# Tuning a minibinder, swap by swap

The target is a putative inner membrane protein from Buttiauxella noackiae.

Target sequence: MRFQSDVKHAIKVIGNEIVKSQDSFLVIKKNGQSIDLIQDNQVAFLKKGMITLHRVDDGMLTNYIKAPAIIGLGHVCDSNLNHFIQCETECSMWVVDTKVMFDIFSEKDLWKNAFFIIRKYLYLFLT

Starting binder: MESIEELLEKFKEAFEKGDEEELEKVFDEMINASEDDSGKLKSLLIYVLSVFYKYRRRRRRRRQ

Folding the sequences together gives this model.
């Protein structure tokens, strides 16, 4: 399907740019640890592992995301959103500030790739 | 030919209704309309993100 191919490509391109950035850093999380990208306005390239989304109100599991993925791009990991993220496996990810991510989008002209990623994860937040 | 403003209204209506088929059409139209203009695509993305924030704030506030 064309849409899934575009998203897979976008994750690859944006993930590569995150890893290459001198402002990025690697984070390793164990099974059961929470990821708090929201408070720090951060975006992550989830390179290995699986995370789950949980409603803040009752902690109920609402969805899961497997690597490779881009998380925290304005809707998945915002602390003002009604979800939080927990690792279901050992996870490795490269983290950048959202401001740096947007600078990369501008500098490398990746807005279309970012759009495909947002489009993919839109549905996760309608429930 | 639809303007940016028309596309944004279509997006907002489809998103609020949860109309997945229309959302897919609107996203395709947004991409096609901005293919040669990265500034335009950035503007559309920022609007889409703003709708997400407003939707999430409304759900959070309903308990207050």
């Amino acid at each position: 399907m064309r849409f899934q191919s575009d998203v897979k490509h976008a994750i690859k391109v944006i993930g590569n740019e995150i890893v290459k950035s001198q402002d990025s850093f690697l984070v390793i999380k164990k099974n059961g640890q929470s990821i708090d990208l929201i408070q720090d306005n951060q975006v992550a390239f989830l390179k290995k592992g699986m995370i789950t989304l949980h409603r803040v109100d009752d902690g109920m599991l609402t969805n899961y995301i497997k690597a490779p993925a881009i998380i925290g791009l304005g809707h998945v990991c915002d602390s003002n959103l009604n979800h939080f993220i927990q690792c279901e496996t050992e996870c490795s990810m490269w983290v950048v500030d959202t401001k740096v991510m947007f600078d990369i989008f501008s500098e490398k002209d990746l807005w279309k790739n970012a759009f495909f990623i947002i489009r993919k994860y839109l549905y996760l937040f309608l429930t | 030919m639809e303007s940016i403003e028309e596309l944004l209204e279509k997006f907002k209506e489809a998103f609020e209704k949860g109309d997945e088929e229309e959302l897919e059409k609107v996203f395709d139209e947004m991409i096609n309309a901005s293919e040669d203009d990265s500034g335009k695509l950035k503007s559309l993305l920022i609007y889409v993100l703003s709708v997400f924030y407003k939707y999430r704030r409304r759900r959070r506030r309903r308990r207050q």

Every structure and binding effect here is computed rather than measured.

## Mutant 1

Binder Met30 rests on target Phe115, and binder Met45's predecessor, Leu45, on target Trp111, Phe115 and Ile118. Grafting M30I and L45M onto the starting binder leaves its predicted grip about the same, so the start remains the parent sequence. The mutant cannot be placed reliably, leaving its contacts unknown.

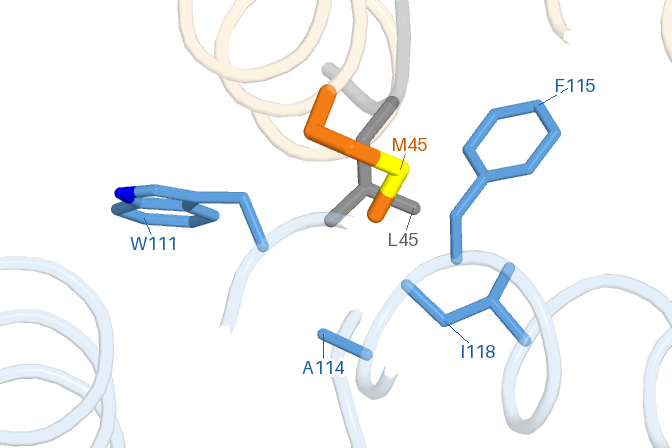
L45M near target Trp111, Phe115 and Ile118, with the old side chain gray, the new one orange and target residues blue. Throughout, dashed lines are the polar contacts of just the one model drawn; the text goes by what most predictions agree on, which may be fewer bonds.

## Mutant 2

V48W, R56Y and R60H alter binder helix 3, where Val48 grazes target Ile118, Arg56 meets target Leu81 and Phe125, and Arg60 hydrogen-bonds to the target's Asn80 backbone. This variant's predicted grip is looser, and it is dropped. No dependable structure shows why.

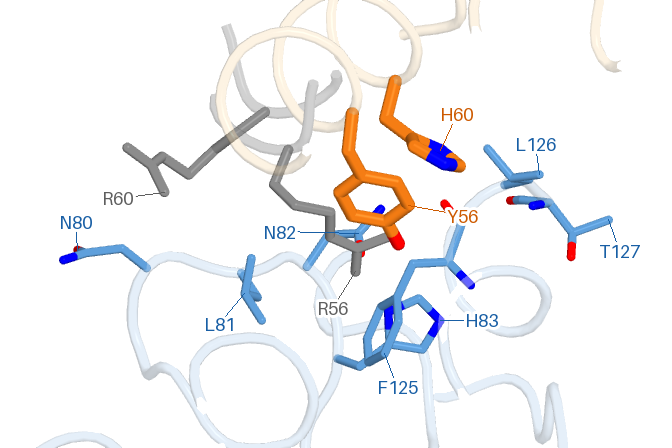
R56Y and R60H, overlaid on the earlier pose, near target Asn80, Leu81 and Phe125.

## Mutant 3

On binder helix 2, Phe27 touches target Phe115, Arg119 and Leu122, while Ile31 touches target Lys112, Phe115 and Phe116. Swap in F27H and I31V, plus R56H beside target Phe125, and the result is a weaker predicted binder, also dropped. Its placement is uncertain, but smaller or more polar residues may cover this greasy surface poorly.

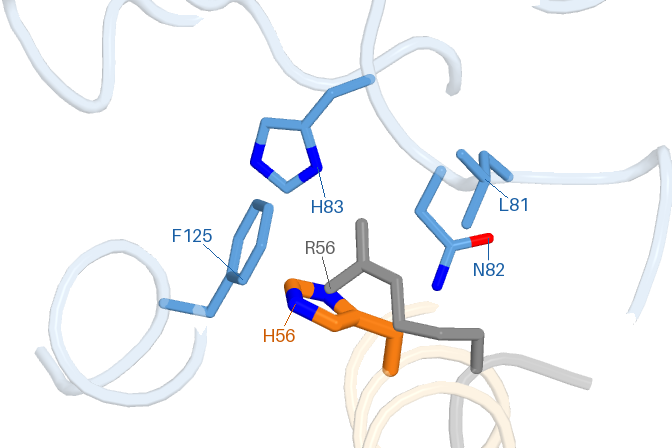
R56H near target Leu81 and Phe125.

## Mutant 4

D28Q replaces the binder aspartate that salt-bridges target Arg119, I31L reshapes a neighbor of target Phe115, and Y55V replaces a tyrosine brushing target Phe125. Grafting them onto the parent sequence leaves predicted grip essentially unchanged, and none is kept. Binder Leu31 touches target Phe115 and Phe116, while Gln28 and Val55 find no lasting partner, suggesting that this salt bridge is dispensable.

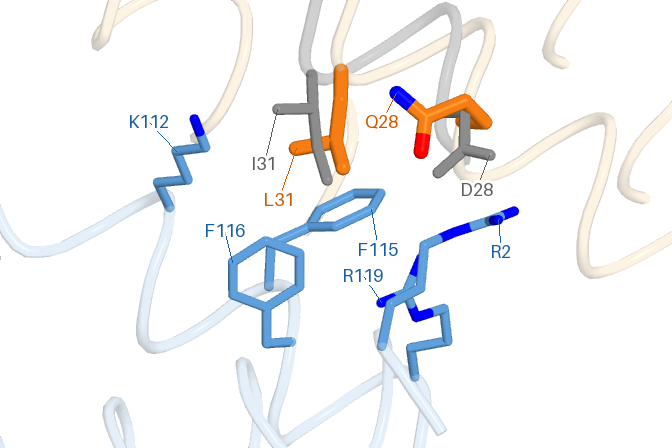
I31L and D28Q near target Phe115, Phe116 and Arg119.

## Mutant 5

Binder Val26 has no stable target contact, and Arg59 only skims target Asn82. The V26A/R59E variant's predicted grip is tighter, making it the parent sequence. Neither new residue gains a contact, so the benefit may be indirect: binder Asp36 now salt-bridges target Lys112, and binder Ser38 hydrogen-bonds to target Asp109.

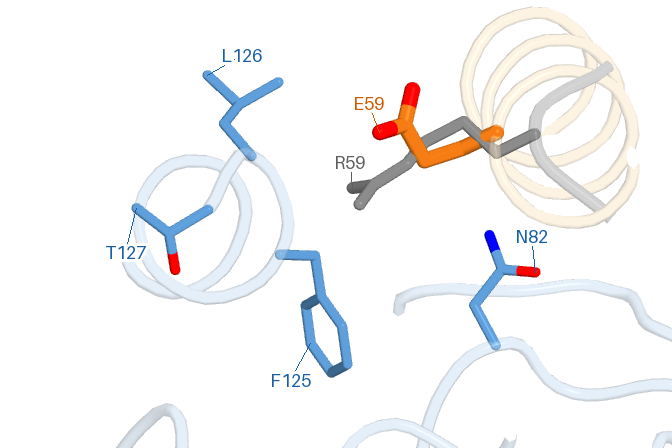
R59E near target Asn82 and Phe125.

## Mutant 6

Binder Phe15 lies against target Leu122 and Leu126, Ile46 grazes target Phe102, and Phe52 meets target Gly74 and Leu122. Swap in F15L, I46L and F52K and predicted binding strengthens, so all three carry forward.

The binder shifts, with Lys52 salt-bridging target Asp78, Leu46 settling onto target Phe102 and Leu15 retaining target Leu126. Both charge pairing and closer packing could contribute.

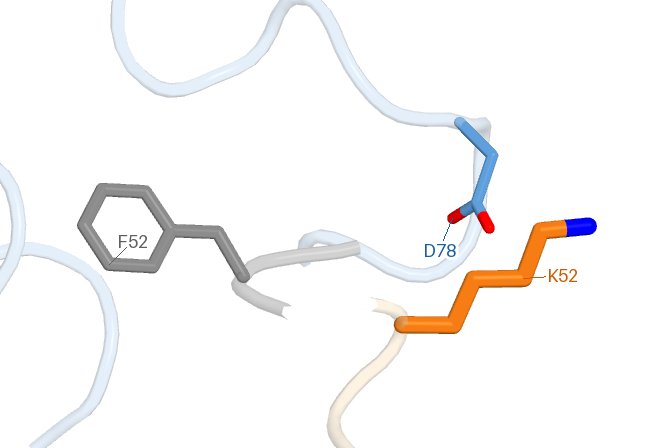
F52K near target Asp78, with the old binder overlaid on the new pose.

## Mutant 7

Along binder helix 3, Leu41 touches target Lys112, Leu45 covers target Trp111, Ala114, Phe115 and Ile118, and Val48 makes only glancing contacts. Grafting on L41M, L45V and V48I improves predicted grip, giving a new parent sequence.

Binder Met41 adds target Trp111 and Phe115, Val45 keeps most of leucine's partners, and Ile48 reaches target Phe115. Redistributing hydrophobic bulk probably fits these aromatic rings better.

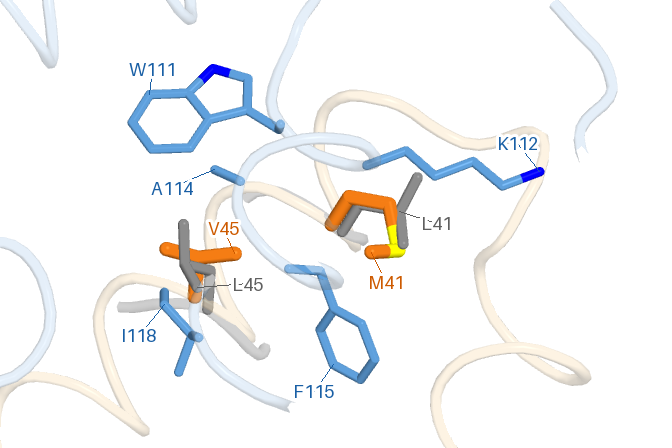
L45V and L41M near target Trp111, Lys112 and Phe115.

## Mutant 8

Binder Phe27 and Met30 share target Phe115, while Glu59 now touches target Asn80. The F27L/M30I/E59R variant's computed grip is looser, so the parent sequence stays. Binder Leu27 misses target Leu122, Ile30 hardly reaches target Phe115, and Arg59 has no consistent partner. Thinner packing is a plausible cause.

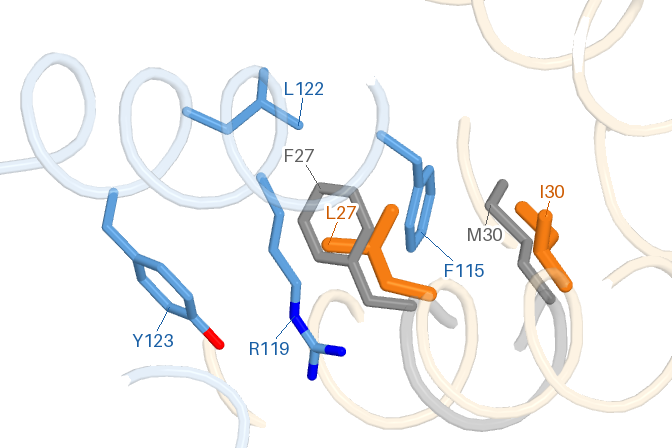
F27L and M30I near target Phe115, Arg119 and Leu122.

## Mutant 9

Binder Glu24 salt-bridges target Arg119 and hydrogen-bonds to target Tyr123, Ser38 bonds to target Asp109, and Arg56 now just brushes target Leu126 and Thr127. Swap in E24F, S38H and R56W and the design ends up a stronger predicted binder. All three are kept.

In a shifted pose, binder Phe24 covers target Arg119, Leu122 and Tyr123, and His38 leans on target Asp109. Binder Trp56 spans target Asn82, Phe125 and Thr127, hydrogen-bonding to that phenylalanine's backbone. Broad ring contacts may outweigh the lost polar bonds.

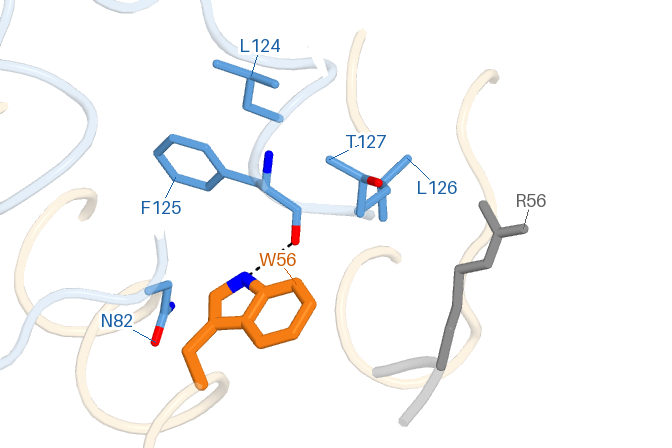
R56W near target Asn82, Phe125 and Thr127, with the old binder overlaid on the new pose.

## Mutant 10

Phe11, on binder helix 1, touches target Leu122 and Phe125, and binder Lys52 now hydrogen-bonds to the backbone of target Gly74 and His75. Grafting on F11V and K52F loosens predicted grip sharply, and both are discarded. No reliable pose emerges, though valine's short reach and phenylalanine's lack of a side-chain hydrogen-bond donor could both matter.

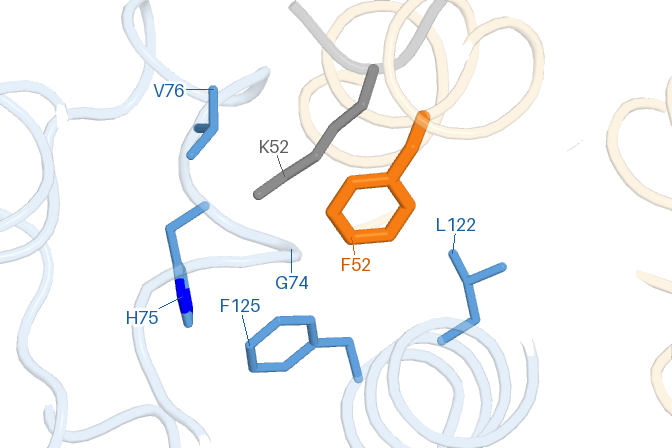
K52F near target Gly74, His75 and Phe125.

## Mutant 11

Binder Phe27 and Ile31 both contact target Phe115, and Lys42 rests on target Trp111. The F27L/I31L/K42R variant's predicted grip is hardly tighter or looser, so the parent sequence stands. Binder Leu27 loses target Ile118 and Arg119, Arg42 keeps its partner, and Leu31 and Glu35 pick up target Lys112. Gains and losses may cancel.

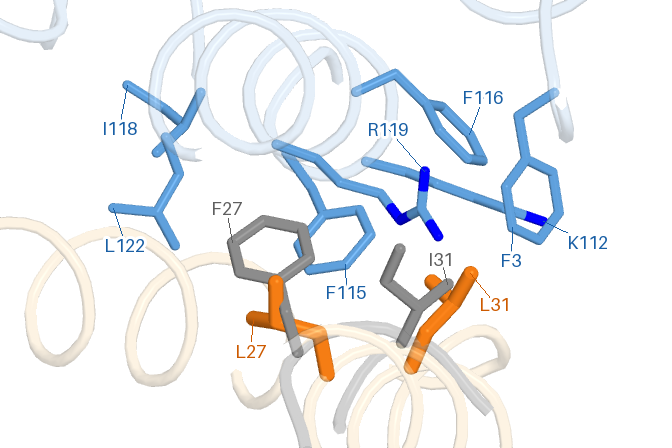
I31L and F27L near target Lys112, Phe115 and Leu122.

## Mutant 12

Binder Phe24 and Phe27 share target Arg119 and Leu122, while Lys42 meets target Trp111. Swap in F24Q, F27M and K42L and predicted binding is far weaker, so none survives. The complex is too uncertain to read, but removing both rings may strip away important hydrophobic contact.

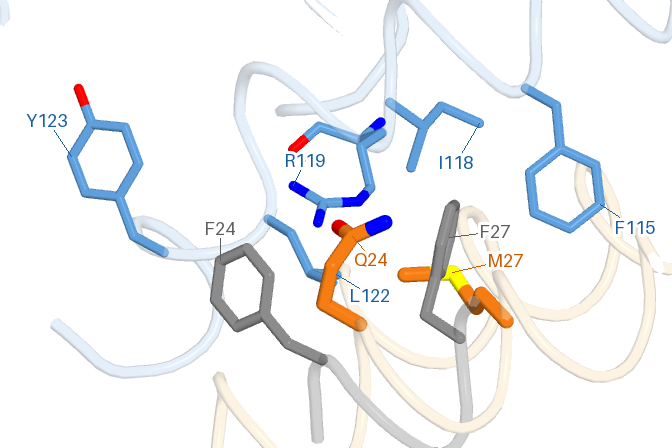
F27M and F24Q, overlaid on the earlier pose, near target Phe115, Arg119 and Leu122.

## Mutant 13

Binder Ile31 touches target Phe3, Phe115 and Phe116, and His38 sits against target Asp109. Grafting on I31L and H38N improves modelled grip, and both join the parent sequence.

Binder Asn38 hydrogen-bonds to target Asp109, a natural pairing of amide and carboxylate. Binder Leu31 adds target Lys112, which also salt-bridges binder Glu35. Either swap could be responsible.

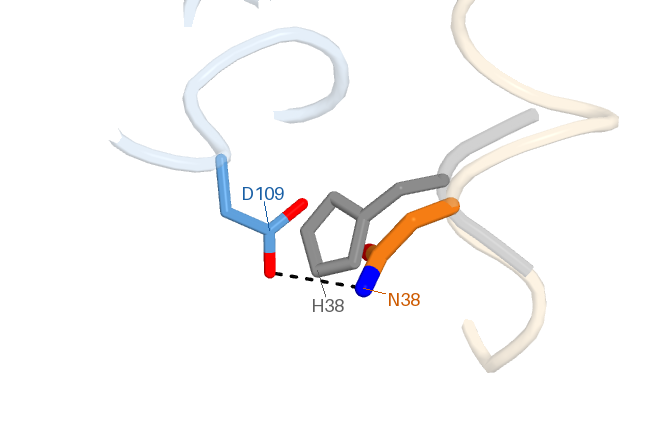
H38N beside target Asp109.

## Mutant 14

Binder Lys42 contacts target Trp111, and Trp56 spans target Leu81, Asn82, Phe125 and Thr127. The K42R/W56L variant's predicted grip is much looser, and it is set aside. Binder Arg42 keeps its contact, but Leu56 loses target Phe125 and Thr127, including the backbone hydrogen bond. Since mutant 11 tolerates K42R, losing tryptophan is the likelier cause.

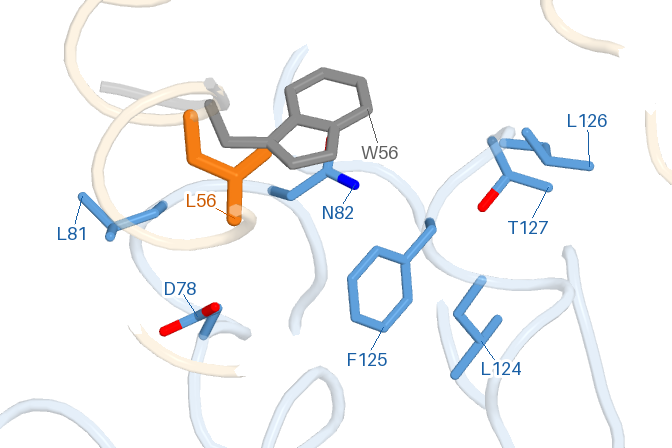
W56L near target Leu81, Asn82 and Phe125.

## Mutant 15

Binder Phe24 and Phe27 cover target Arg119 and Leu122, while Ala33 has no regular partner. Swap in F24D, F27L and A33S and predicted binding weakens, leaving the parent sequence in place.

The binder shifts, and its Asp24 salt-bridges target Arg119 and hydrogen-bonds to target Tyr123. None of the new residues reaches target Leu122, however, and the polar bonds apparently fail to compensate.

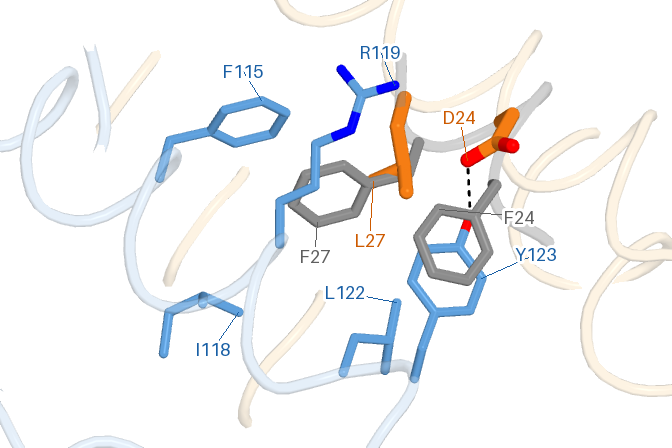
F27L and F24D near target Arg119, Leu122 and Tyr123.

## Mutant 16

Binder Glu20 touches target Leu126, Lys52 bonds to the target's Gly74 backbone, and Arg60 salt-bridges target Asp57. Grafting on E20H, K52R and R60Q greatly loosens predicted grip, and none is retained.

Binder His20 keeps its contact, but Arg52 loses the backbone bond, Gln60 disengages, and Trp56 lets go of target Phe125. These neighboring contacts may support one another.

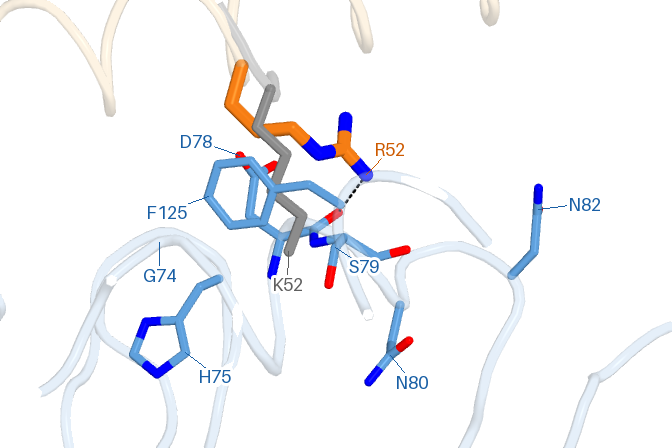
K52R near target Gly74 and Phe125.

## Mutant 17

Binder Leu31 nestles among target Phe3, Lys112, Phe115 and Phe116, with Lys42 against target Trp111. The L31M/K42L variant's computed grip is far looser, so it is dropped. The binder docks differently: Met31 trades target Phe3 and Phe116 for Trp111, and Leu42 holds nothing consistently. The replaced residues may help set the binder's orientation.

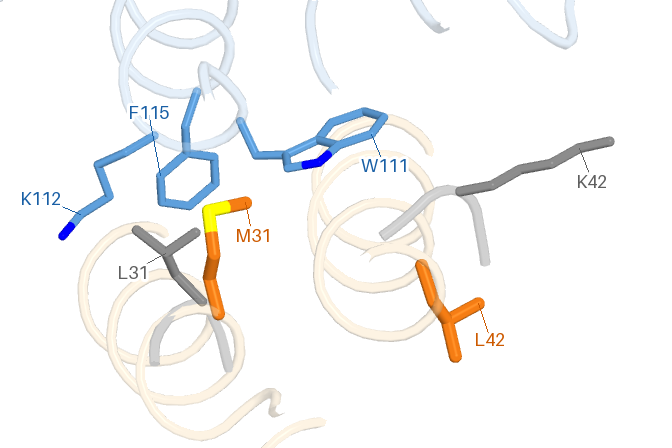
L31M and K42L near target Trp111, Lys112 and Phe115, with the old binder overlaid on the new pose.

## Mutant 18

Binder Phe11 meets target Leu122 and Phe125, and Leu31 sits in the target's phenylalanine cluster. Swap in F11Y and L31E and the result is a far weaker predicted binder, which is discarded. There is no trustworthy pose, but burying a charge among those rings would probably be costly.

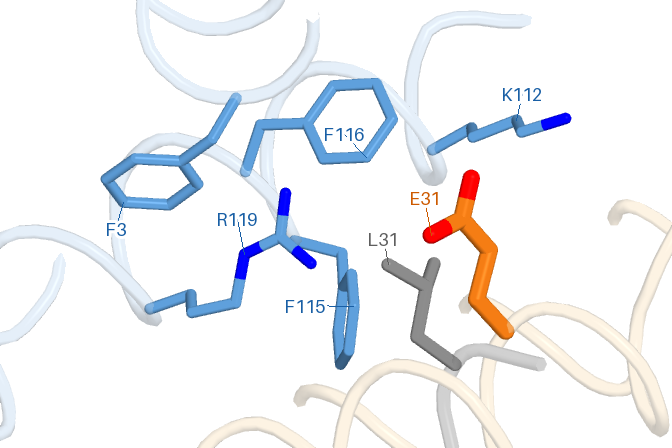
L31E near target Phe3, Phe115 and Phe116.

## What this target wants

Mutant 13 is the overall best, with a confidently modelled interface and far better predicted binding than the start. It carries F15L, E24F, V26A, I31L, S38N, L41M, L45V, I46L, V48I, F52K, R56W and R59E.

Final binder: MESIEELLEKFKEALEKGDEEELFKAFDEMLNASEDDNGKMKSLVLYILSVKYKYWRRERRRRQ

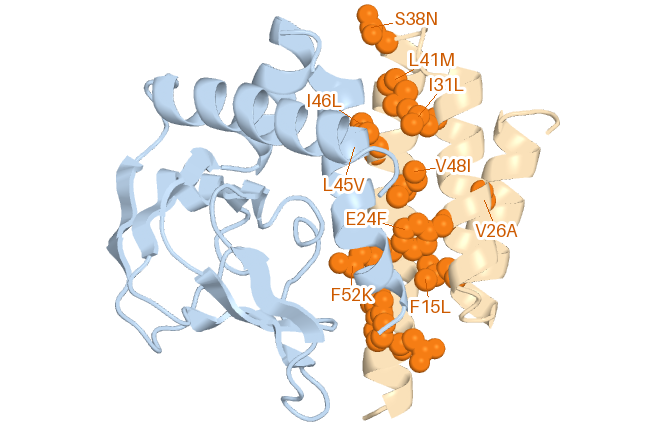
The final complex, with the target pale blue, the binder pale orange and side chains changed from the start as orange spheres.

The predictions favor a broad hydrophobic face on the binder: phenylalanines at 11, 24 and 27 around target Leu122, leucine at 31 among target Phe3, Phe115 and Phe116, and nonpolar residues at 41, 45, 46 and 48 across target Trp111 and Phe115.

They also favor well-placed polar groups. Binder Trp56 and Lys52 donate hydrogen bonds to the target backbone, while binder Asn38 and Arg60 pair with target Asp109 and Asp57, respectively.

Because swaps always come in groups, individual preferences remain inferences. Still, the predictions argue against removing the binder's interface rings, placing glutamate or methionine at 31 or leucine at 42, and exchanging Lys52 for phenylalanine or even arginine.